The target was the copper homeostasis periplasmic binding protein CopC, from Burkholderiales.

Target sequence: MKNLLTLSTLALATSLATSPAFAHAKLQSSNPADGAALATAPTELRLKYNEPVEIAMSSIKLIGPGNAAVVTDKIAADPRDDKALVQPLPKLAPGEYRVQWNTMGRDGHHTKGEIRFTVK

Starting nanobody, numbered sequentially along the chain: QVQLQESGGGLVQPGGSLRLSCAASGSTVSKGVVGWYRQTPGNQRELVATIFIDGYRHYADSLKGRFTISRENAENTVYLQMNSLKPEDTAIYYCKYTELDPDGGFVDYWGQGTQVTVSS

Predicted structure:
């Protein structure tokens, strides 16, 4: 006779009524990836979101070594992907970089975030 | 400073129509994003409609095409045309204007609200 332990756990599943999962634009991926250490300085930054974003309501600050602000050109749209922001970059010296971004989804809610990368 | 003045609320019978106005001063409504929100007692403000800088419009799914947001640049005013009104549309309606500041952050401005009451 095998003794089967039947664990009858009454799981109280509290389902909270949640707003739609896409109420705010969220950064889905980036190139450079967050935390990347790169042997070659990137020539552009690509931020990919989970939903379409408004380029006219978007900003990117690049902060380099010594907390120095890096002067960049305007954010560009990707005409093939309305979920992406493309930031052309100047020539970057070796060091640690922080990317501070702000954007707005197509429902008008705005979000912000930060990624980091290192140029060796 | 930016100020928003809502008007056009009132008492209406079911099936009736109202046009809400959001008149702005201290900024130009076409240089930012304008949204209409509504609030019932004990609940959070919910998005109704948004009009973007490029004129793209977003509506909450629950409206089923009954509401239209529009922008009149000559009057520096955003409108919400509300048709086929139902008792559940009873709420305080708020206008929100959002712009990017020079540092790339967002600034939100709210109006005082206008009451819409749909009597059964």
């Amino acid at each position: 006779m095998k003794n089967l332990l039947t664990l009858s756990t009454l799981a109280l599943a509290t389902s909270l009524a949640t707003s739609p999962a896409f109420a705010h634009a969220k950064l889905q991926s980036s190139n450079p990836a967050d935390g990347a250490a790169l042997a070659t300085a990137p020539t552009e930054l690509r931020l990919k979101y989970n939903e379409p974003v408004e380029i006219a309501m978007s900003s990117i600050k690049l902060i380099g070594p010594g907390n120095a602000a890096v002067v960049t050109d305007k954010i560009a749209a990707d005409p093939r992907d309305d979920k992406a922001l493309v930031q052309p970059l100047p020539k970057l010296a070796p060091g640690e970089y922080r990317v501070q971004w702000n954007t707005m989804g197509r429902d008008g809610h705005h979000t912000k975030g930060e990624i980091r990368f290192t140029v060796k | 400073q930016v100020q928003l003045q809502e008007s056009g609320g009132g008492l209406v019978q079911p099936g009736g129509s109202l046009r809400l106005s959001c008149a702005a001063s201290g900024s130009t409504v076409s240089k930012g994003v304008v949204g209409w929100y509504r609030q019932t007692p004990g609940n959070q403000r919910e998005l109704v409609a948004t009009i973007f800088i490029d004129g793209y419009r977003h509506y909450a799914d629950s409206l089923k095409g009954r509401f239209t947001i529009s922008r009149e640049n000559a009057e520096n005013t955003v409108y919400l045309q509300m048709n086929s009104l139902k008792p559940e549309d009873t709420a305080i309606y708020y206008c929100k204007y959002t712009e990017l500041d020079p540092d790339g952050g967002f600034v939100d401005y709210w109006g005082q609200g206008t009451q819409v009451t749909v009597s059964s």

Every verdict on binding given here rests on a computer's scoring of a modelled interface; the structures, too, were predicted, and nothing was measured.

The first candidate carried the swap F106A, in CDR3 of the binder. It was expected to lower affinity for the target, and by a wide margin, so the starting sequence remained the parent. In the parent sequence, F106 lay against M57, N102, T103, M104 and H110 of the target; A106 kept only H110. Contacts made by the binder's T50, F52 and D108 were also lost. The probable reason is size: alanine is too small to fill the space that the phenylalanine ring had occupied.

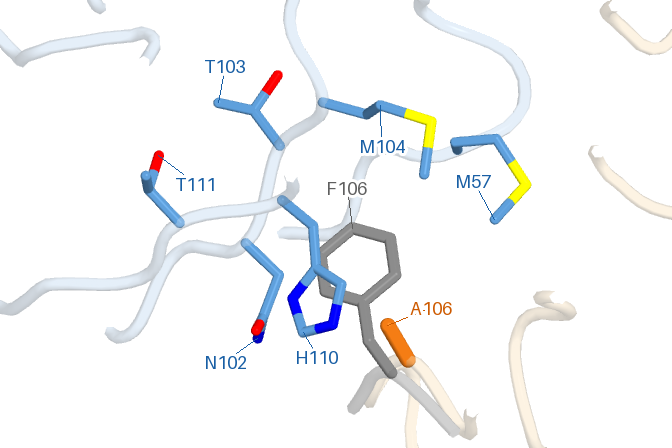
Close-up of F106A, with the old side chain in gray, the new one in orange and target residues, among them M57, N102, T103, M104 and H110, in blue. Throughout, dashed lines are the polar contacts of just the one model drawn; some don't hold up in repeat predictions, and the text doesn't count them.

The next candidate carried F52W, in CDR2. Against the target, this variant was predicted to perform worse than the parent sequence, which was retained. F52 had rested on E54, M104, R106, D107 and G108 of the target. W52 still met E54 and R106 and reached G105, but lost M104, D107 and G108. The side-chain hydrogen bond from the binder's T50 moved from the backbone of D107 to that of R106, and D108 of the binder no longer touched H110. The larger indole probably fitted less well in a space already occupied by a phenylalanine.

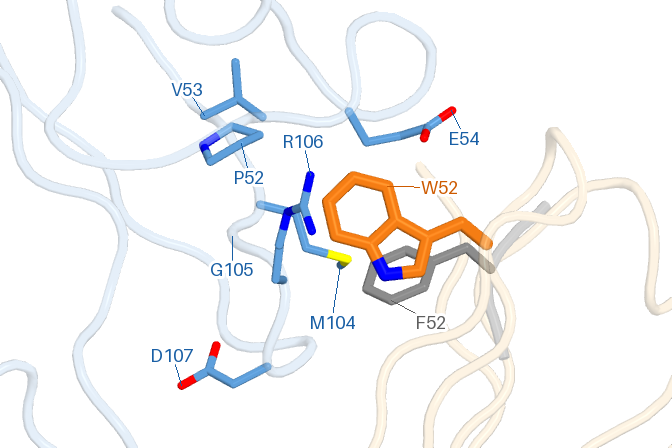
Close-up of F52W, with target residues E54, M104, G105, R106 and D107 among those drawn.

D54N, also in CDR2, followed. The predicted grip of this variant on the target neither tightened nor loosened, and the parent sequence stayed as it was. D54 had placed its negative charge close to that of the target's E54. Asparagine removed the charge at nearly the same size, and N54 made only slight contact with E54. Relief from the repulsion might have been expected to help, but no benefit appeared; perhaps the two acids had not been close enough for it to matter.

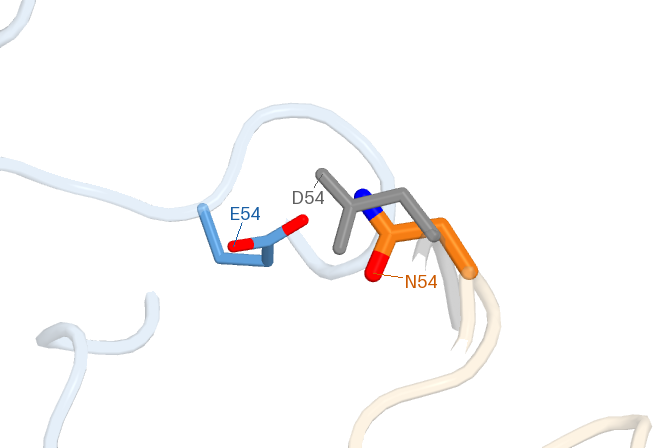
Close-up of D54N, with target residue E54 drawn.

T98V altered a CDR3 residue at the edge of the target's M104. Its effect against the target was predicted to be nil, and it was not carried forward. T98 had touched M104, and V98 did the same. The two side chains are close in size, and the exchange of a hydroxyl for a methyl group cost no listed hydrogen bond, which probably explains why so little changed.

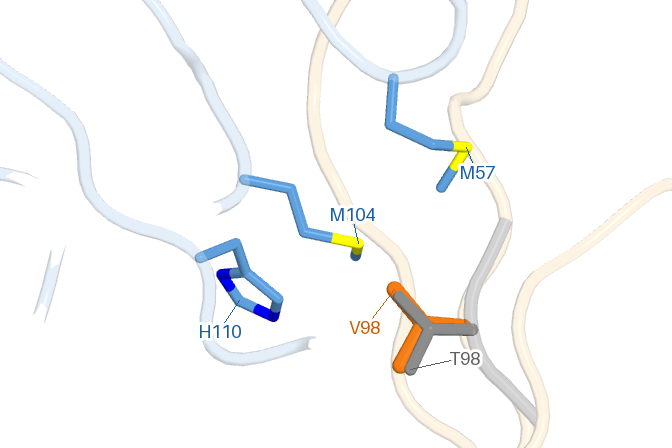
Close-up of T98V, with target residues M57, M104 and H110 drawn.

V33A shortened a nonpolar side chain in CDR1. The candidate was likely on par with the parent sequence as a binder, according to the prediction, and the parent was kept. V33 had touched both M57 and M104 of the target; A33 held on to M104 alone. Elsewhere, the binder's I53 gained contact with A56 of the target. That new nonpolar contact may have made up for the smaller side chain, though the contacts do not prove it.

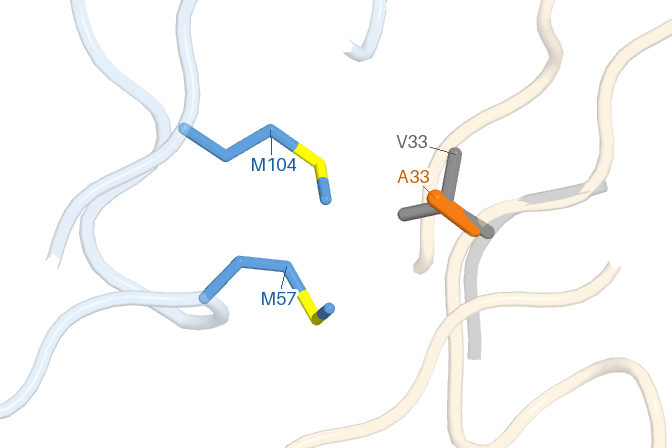
Close-up of V33A, with target residues M57 and M104 drawn.

F106H returned to the CDR3 position already tried with alanine. Against the target, this variant was predicted to perform better than the parent sequence, and it became the new parent. H106 still lay against N102, T103 and H110 of the target, and its side chain formed a hydrogen bond to the backbone of M57. The contact with M104 was lost, while T98 of the binder now reached M57. A side chain somewhat smaller than phenylalanine, but much larger than alanine, apparently suited this spot. Whether the new hydrogen bond mattered could not be told from this swap alone.

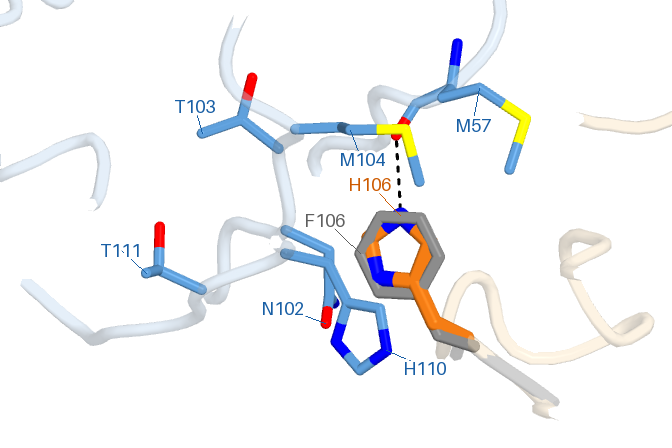
Close-up of F106H, with target residues M57, N102, T103, M104 and H110 among those drawn.

V107L was made next door, with H106 in place. It was expected to lower affinity for the target, and the parent sequence was unchanged. Neither V107 nor L107 had any steady contact with the target, so the interface does not explain the loss. The bulkier leucine may have disturbed the packing within the nanobody itself, but that remains a guess.

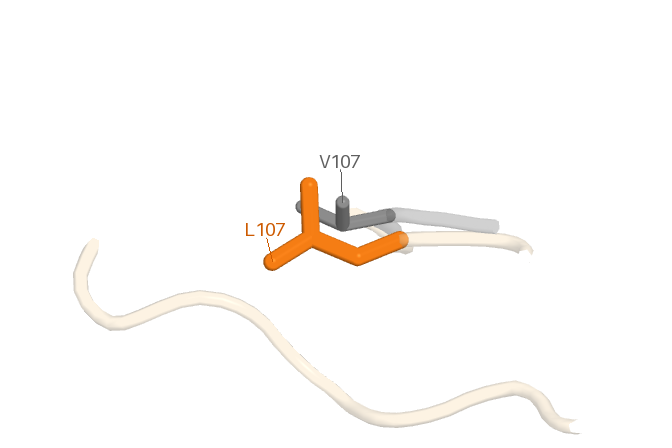
Close-up of V107L, where no target residue is close enough to be drawn.

F52Y tested the CDR2 phenylalanine again. Against the target, this variant was predicted to perform far worse than the parent sequence, which was kept. F52 had its contacts with E54, M104, R106, D107 and G108 of the target, but the model could not place the tyrosine variant with confidence, so no new contacts can be read. The swap adds only a hydroxyl to the ring. That group may be poorly tolerated where the phenylalanine sat, yet so large a drop from so small a change remains unexplained.

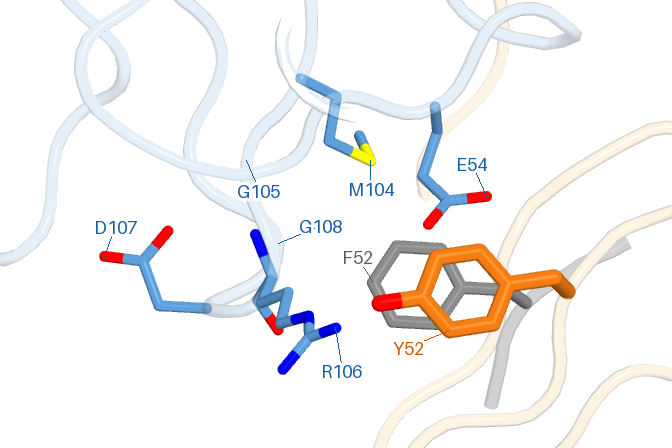
Close-up of F52Y, with target residues E54, M104, G105, R106, D107 and G108 drawn.

H58R placed a longer, positively charged side chain in CDR2. The predicted grip of this variant on the target loosened, and the parent sequence was retained. H58 had rested against R106 and D107 of the target. R58 kept only a faint contact with R106 and lost D107, the acidic neighbor that might have welcomed its charge. Repulsion between two arginines is the likely reason.

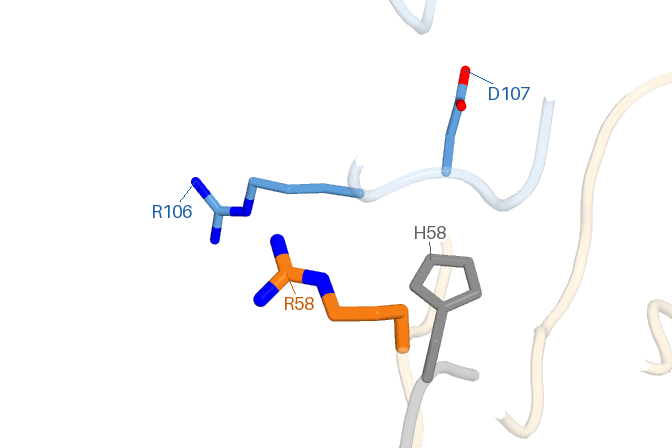
Close-up of H58R, with target residues R106 and D107 drawn.

F52R replaced the CDR2 phenylalanine with a charged side chain. The prediction showed no effect against the target, and the swap was not adopted. R52 gave up the contacts with M104, R106, D107 and G108 but formed a salt bridge with E54 of the target. The backbone of the binder's I53 also gained a hydrogen bond to E54, while the side-chain bond from T50 to the backbone of D107 disappeared. The new charge pairing probably offset the lost ring contacts.

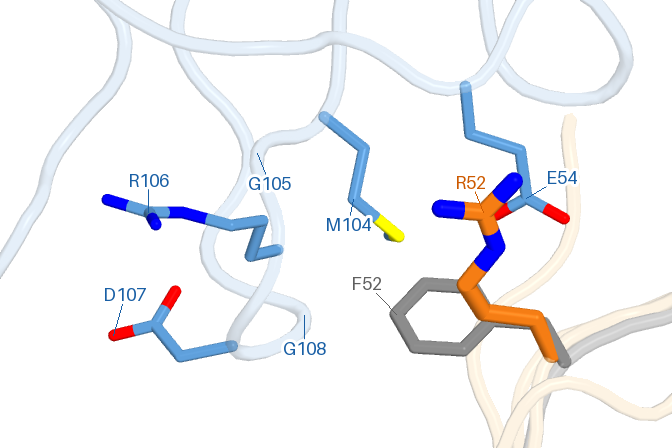
Close-up of F52R, with target residues E54, M104, G105, R106, D107 and G108 drawn.

G105D gave a CDR3 glycine an acidic side chain. The candidate was likely a better binder than the parent sequence, as far as the model could tell, and it became the new parent, now carrying both H106 and D105. G105 had made only marginal contact with N102 of the target. D105 formed a salt bridge with K61, and the backbone of the binder's D103 gained a hydrogen bond to the same lysine. The pairing of opposite charges is the simplest explanation for the gain.

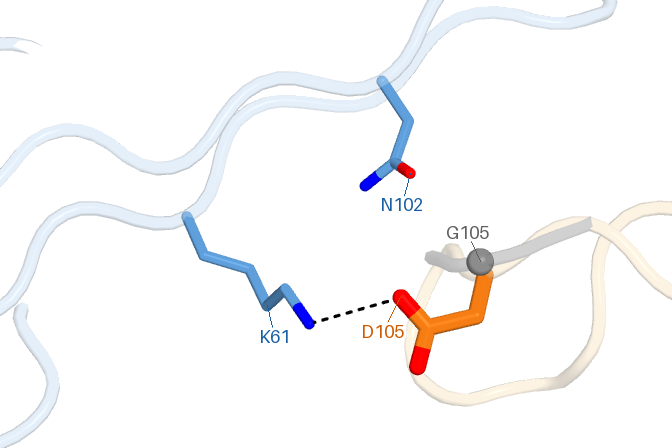
Close-up of G105D, with target residues K61 and N102 drawn.

Y56R changed a CDR2 residue that had lain against the target's R106. Against the target, this variant was predicted to perform better than the parent sequence, and it too was carried forward, joining H106 and D105. The tyrosine's contact with R106 gave way to a salt bridge between R56 and E54 of the target. Unlike the arginine tried at position 58, this one found an acidic partner, which probably accounts for the improvement.

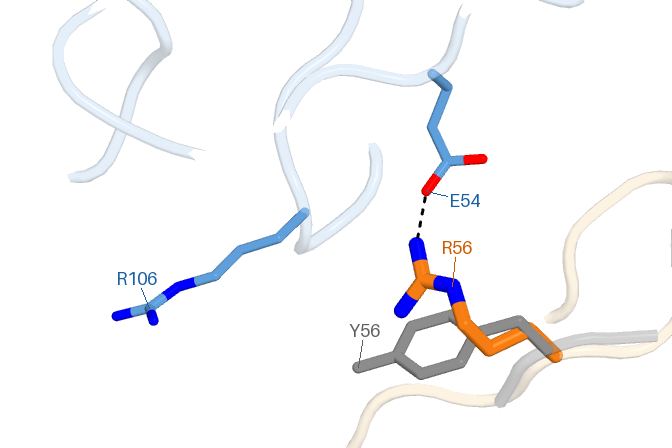
Close-up of Y56R, with target residues E54 and R106 drawn.

V33Y put a large polar aromatic side chain in CDR1. It was expected to lower affinity for the target, and the parent sequence stood. Y33 kept M104, lost M57, and added contact with D107 and G108 of the target, including a side-chain hydrogen bond to the backbone of D107. In exchange, T50 of the binder lost its own hydrogen bond and contact with D107, and F52 drew away from the same residue. The bulky ring seems to have displaced neighbors that were already using this surface.

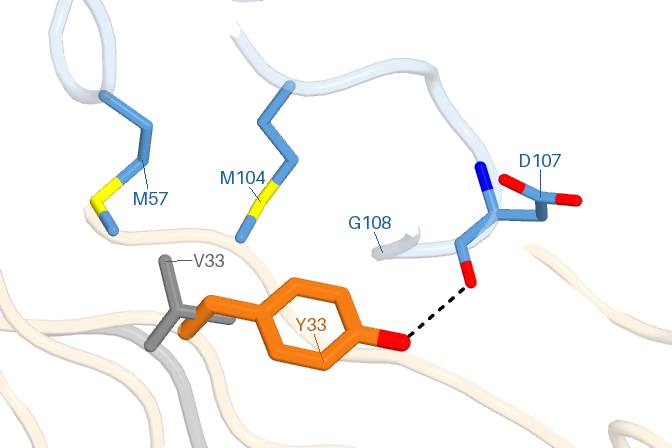
Close-up of V33Y, with target residues M57, M104, D107 and G108 drawn.

G104A added a single methyl group in CDR3. Against the target, this variant was predicted to perform worse than the parent sequence, which was kept. The backbone of G104 had formed hydrogen bonds to S59 and N102 of the target, and the backbone of A104 formed both as well. The listed contacts therefore do not explain the loss. Even a small side chain may be unwelcome here, but the model gives no direct sign of why.

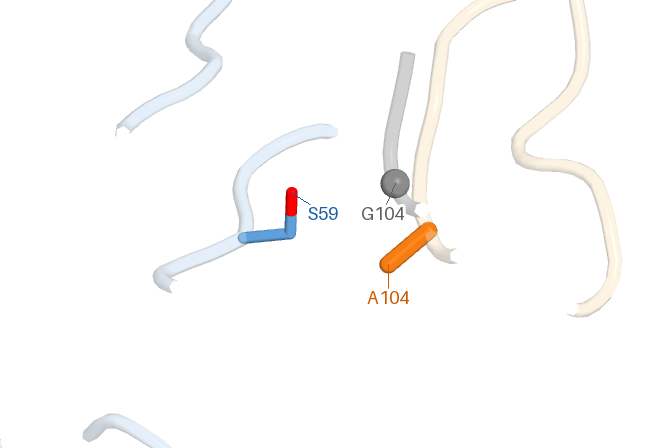
Close-up of G104A, with target residue S59 drawn.

V33M kept the CDR1 position nonpolar while lengthening the side chain. The predicted grip of this variant neither tightened nor loosened, and the parent sequence was not replaced. M33 held M57 and M104 of the target and added G108. Around it, the binder's Y37 gained a side-chain hydrogen bond to the backbone of D107, T50 shifted its own from D107 to R106, H58 touched R106, and F52 lost D107 and G108. These gains and losses probably cancelled out.

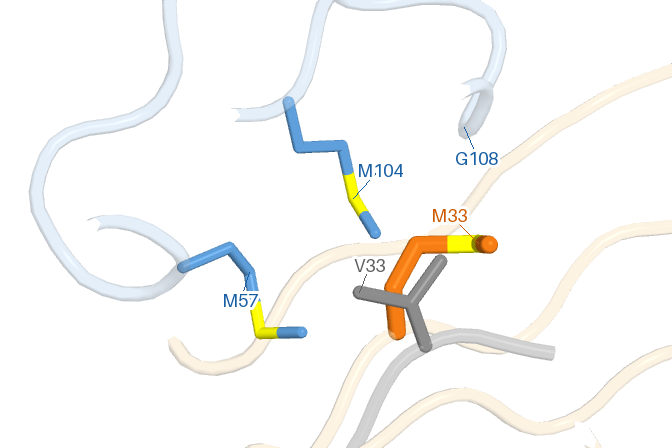
Close-up of V33M, with target residues M57, M104 and G108 drawn.

H106I exchanged the adopted CDR3 histidine for a nonpolar side chain. No effect against the target was predicted, and H106 was retained. I106 lost the hydrogen bond to the backbone of M57 but lay against M57 itself, along with N102, T103 and H110. Nonpolar contact apparently stood in for the polar one, which suggests that the hydrogen bond was not essential to the earlier gain at this position.

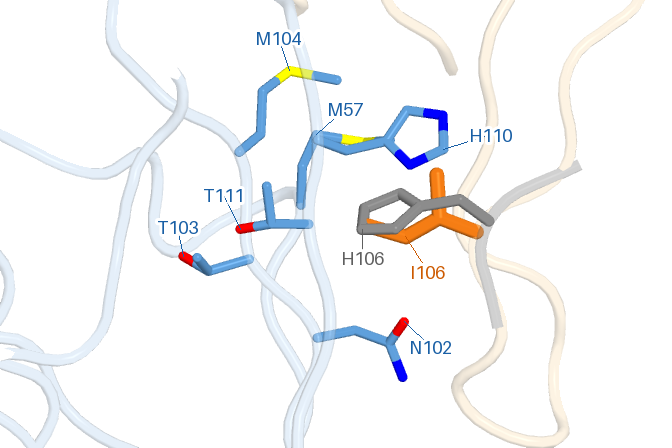
Close-up of H106I, with target residues M57, N102, T103, M104 and H110 among those drawn.

G104L placed a much larger side chain at the CDR3 glycine. The candidate was likely a poorer binder than the parent sequence, by the same computed standard, and was set aside. L104 had no steady contact with the target, so the backbone hydrogen bonds to S59 and N102 were gone, as was the one from D103 to K61. The backbone of P102 in the binder bonded to K61 instead, and D105 gained contact and a hydrogen bond with N102 of the target. The bulk of leucine probably forced this part of the loop to shift.

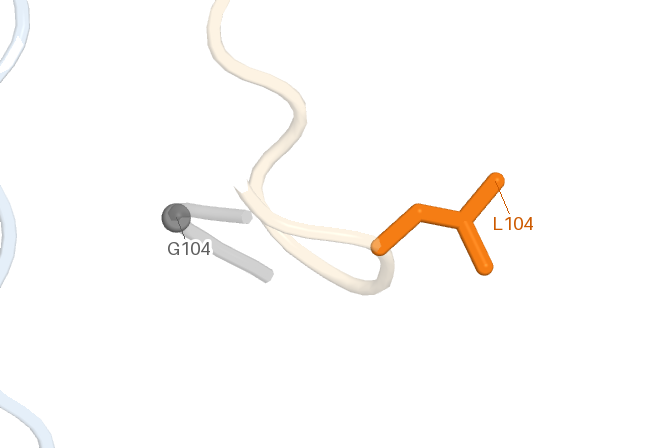
Close-up of G104L, with the old binder laid onto the new pose and no target residue close enough to be drawn.

T50V removed a hydroxyl from CDR2. Against the target, this variant was predicted to perform on par with the parent sequence, which was left unchanged. T50 had touched D107 of the target and formed a side-chain hydrogen bond to its backbone; V50 could not form that bond and only grazed D107 and G108. F52 also lost its contact with D107. The hydrogen bond was apparently worth little in the model, since losing it brought no penalty.

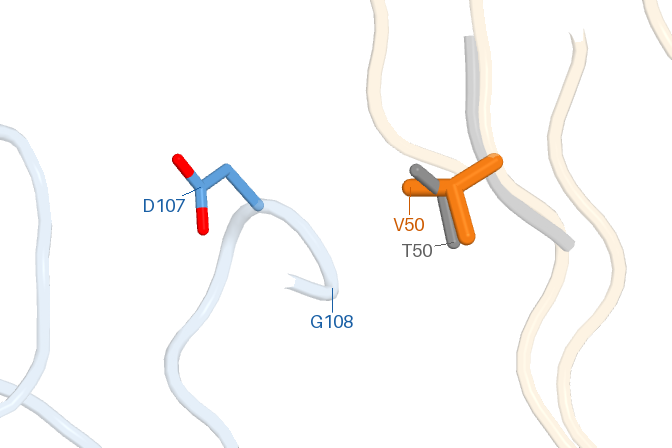
Close-up of T50V, with target residues D107 and G108 drawn.

The best design overall was therefore the parent sequence carrying F106H, G105D and Y56R, which was predicted to be far better than the starting nanobody.

Final sequence: QVQLQESGGGLVQPGGSLRLSCAASGSTVSKGVVGWYRQTPGNQRELVATIFIDGRRHYADSLKGRFTISRENAENTVYLQMNSLKPEDTAIYYCKYTELDPDGDHVDYWGQGTQVTVSS

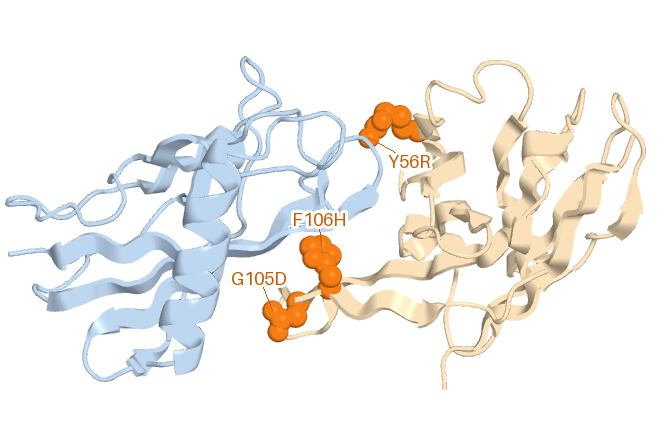
The whole final complex, with the target in pale blue, the binder in pale orange and the side chains that differ from the start as orange spheres.

Taken together, the predictions favor a binder that meets this surface of CopC with nonpolar or aromatic contacts at its center and well-placed charges around them. Position 106 needs a side chain of middle size: histidine and isoleucine were level, phenylalanine was less favorable and alanine far less so. Position 52 suits phenylalanine; arginine matched it by pairing with E54, whereas tryptophan and tyrosine did not. Position 33 accepts alanine, valine or methionine, but not the bulk of tyrosine.

Charge helps where it finds an opposite partner, as aspartate at 105 did with K61 and arginine at 56 did with E54, although each was the only swap tried at its position. Arginine at 58, beside the target's R106, is best avoided. Glycine should stay at 104, where both larger residues were predicted to weaken binding, and valine is favored over leucine at 107, for reasons the contacts do not show. Positions 50, 54 and 98 tolerated their single conservative swaps, so they appear to offer freedom rather than an obvious route to improvement.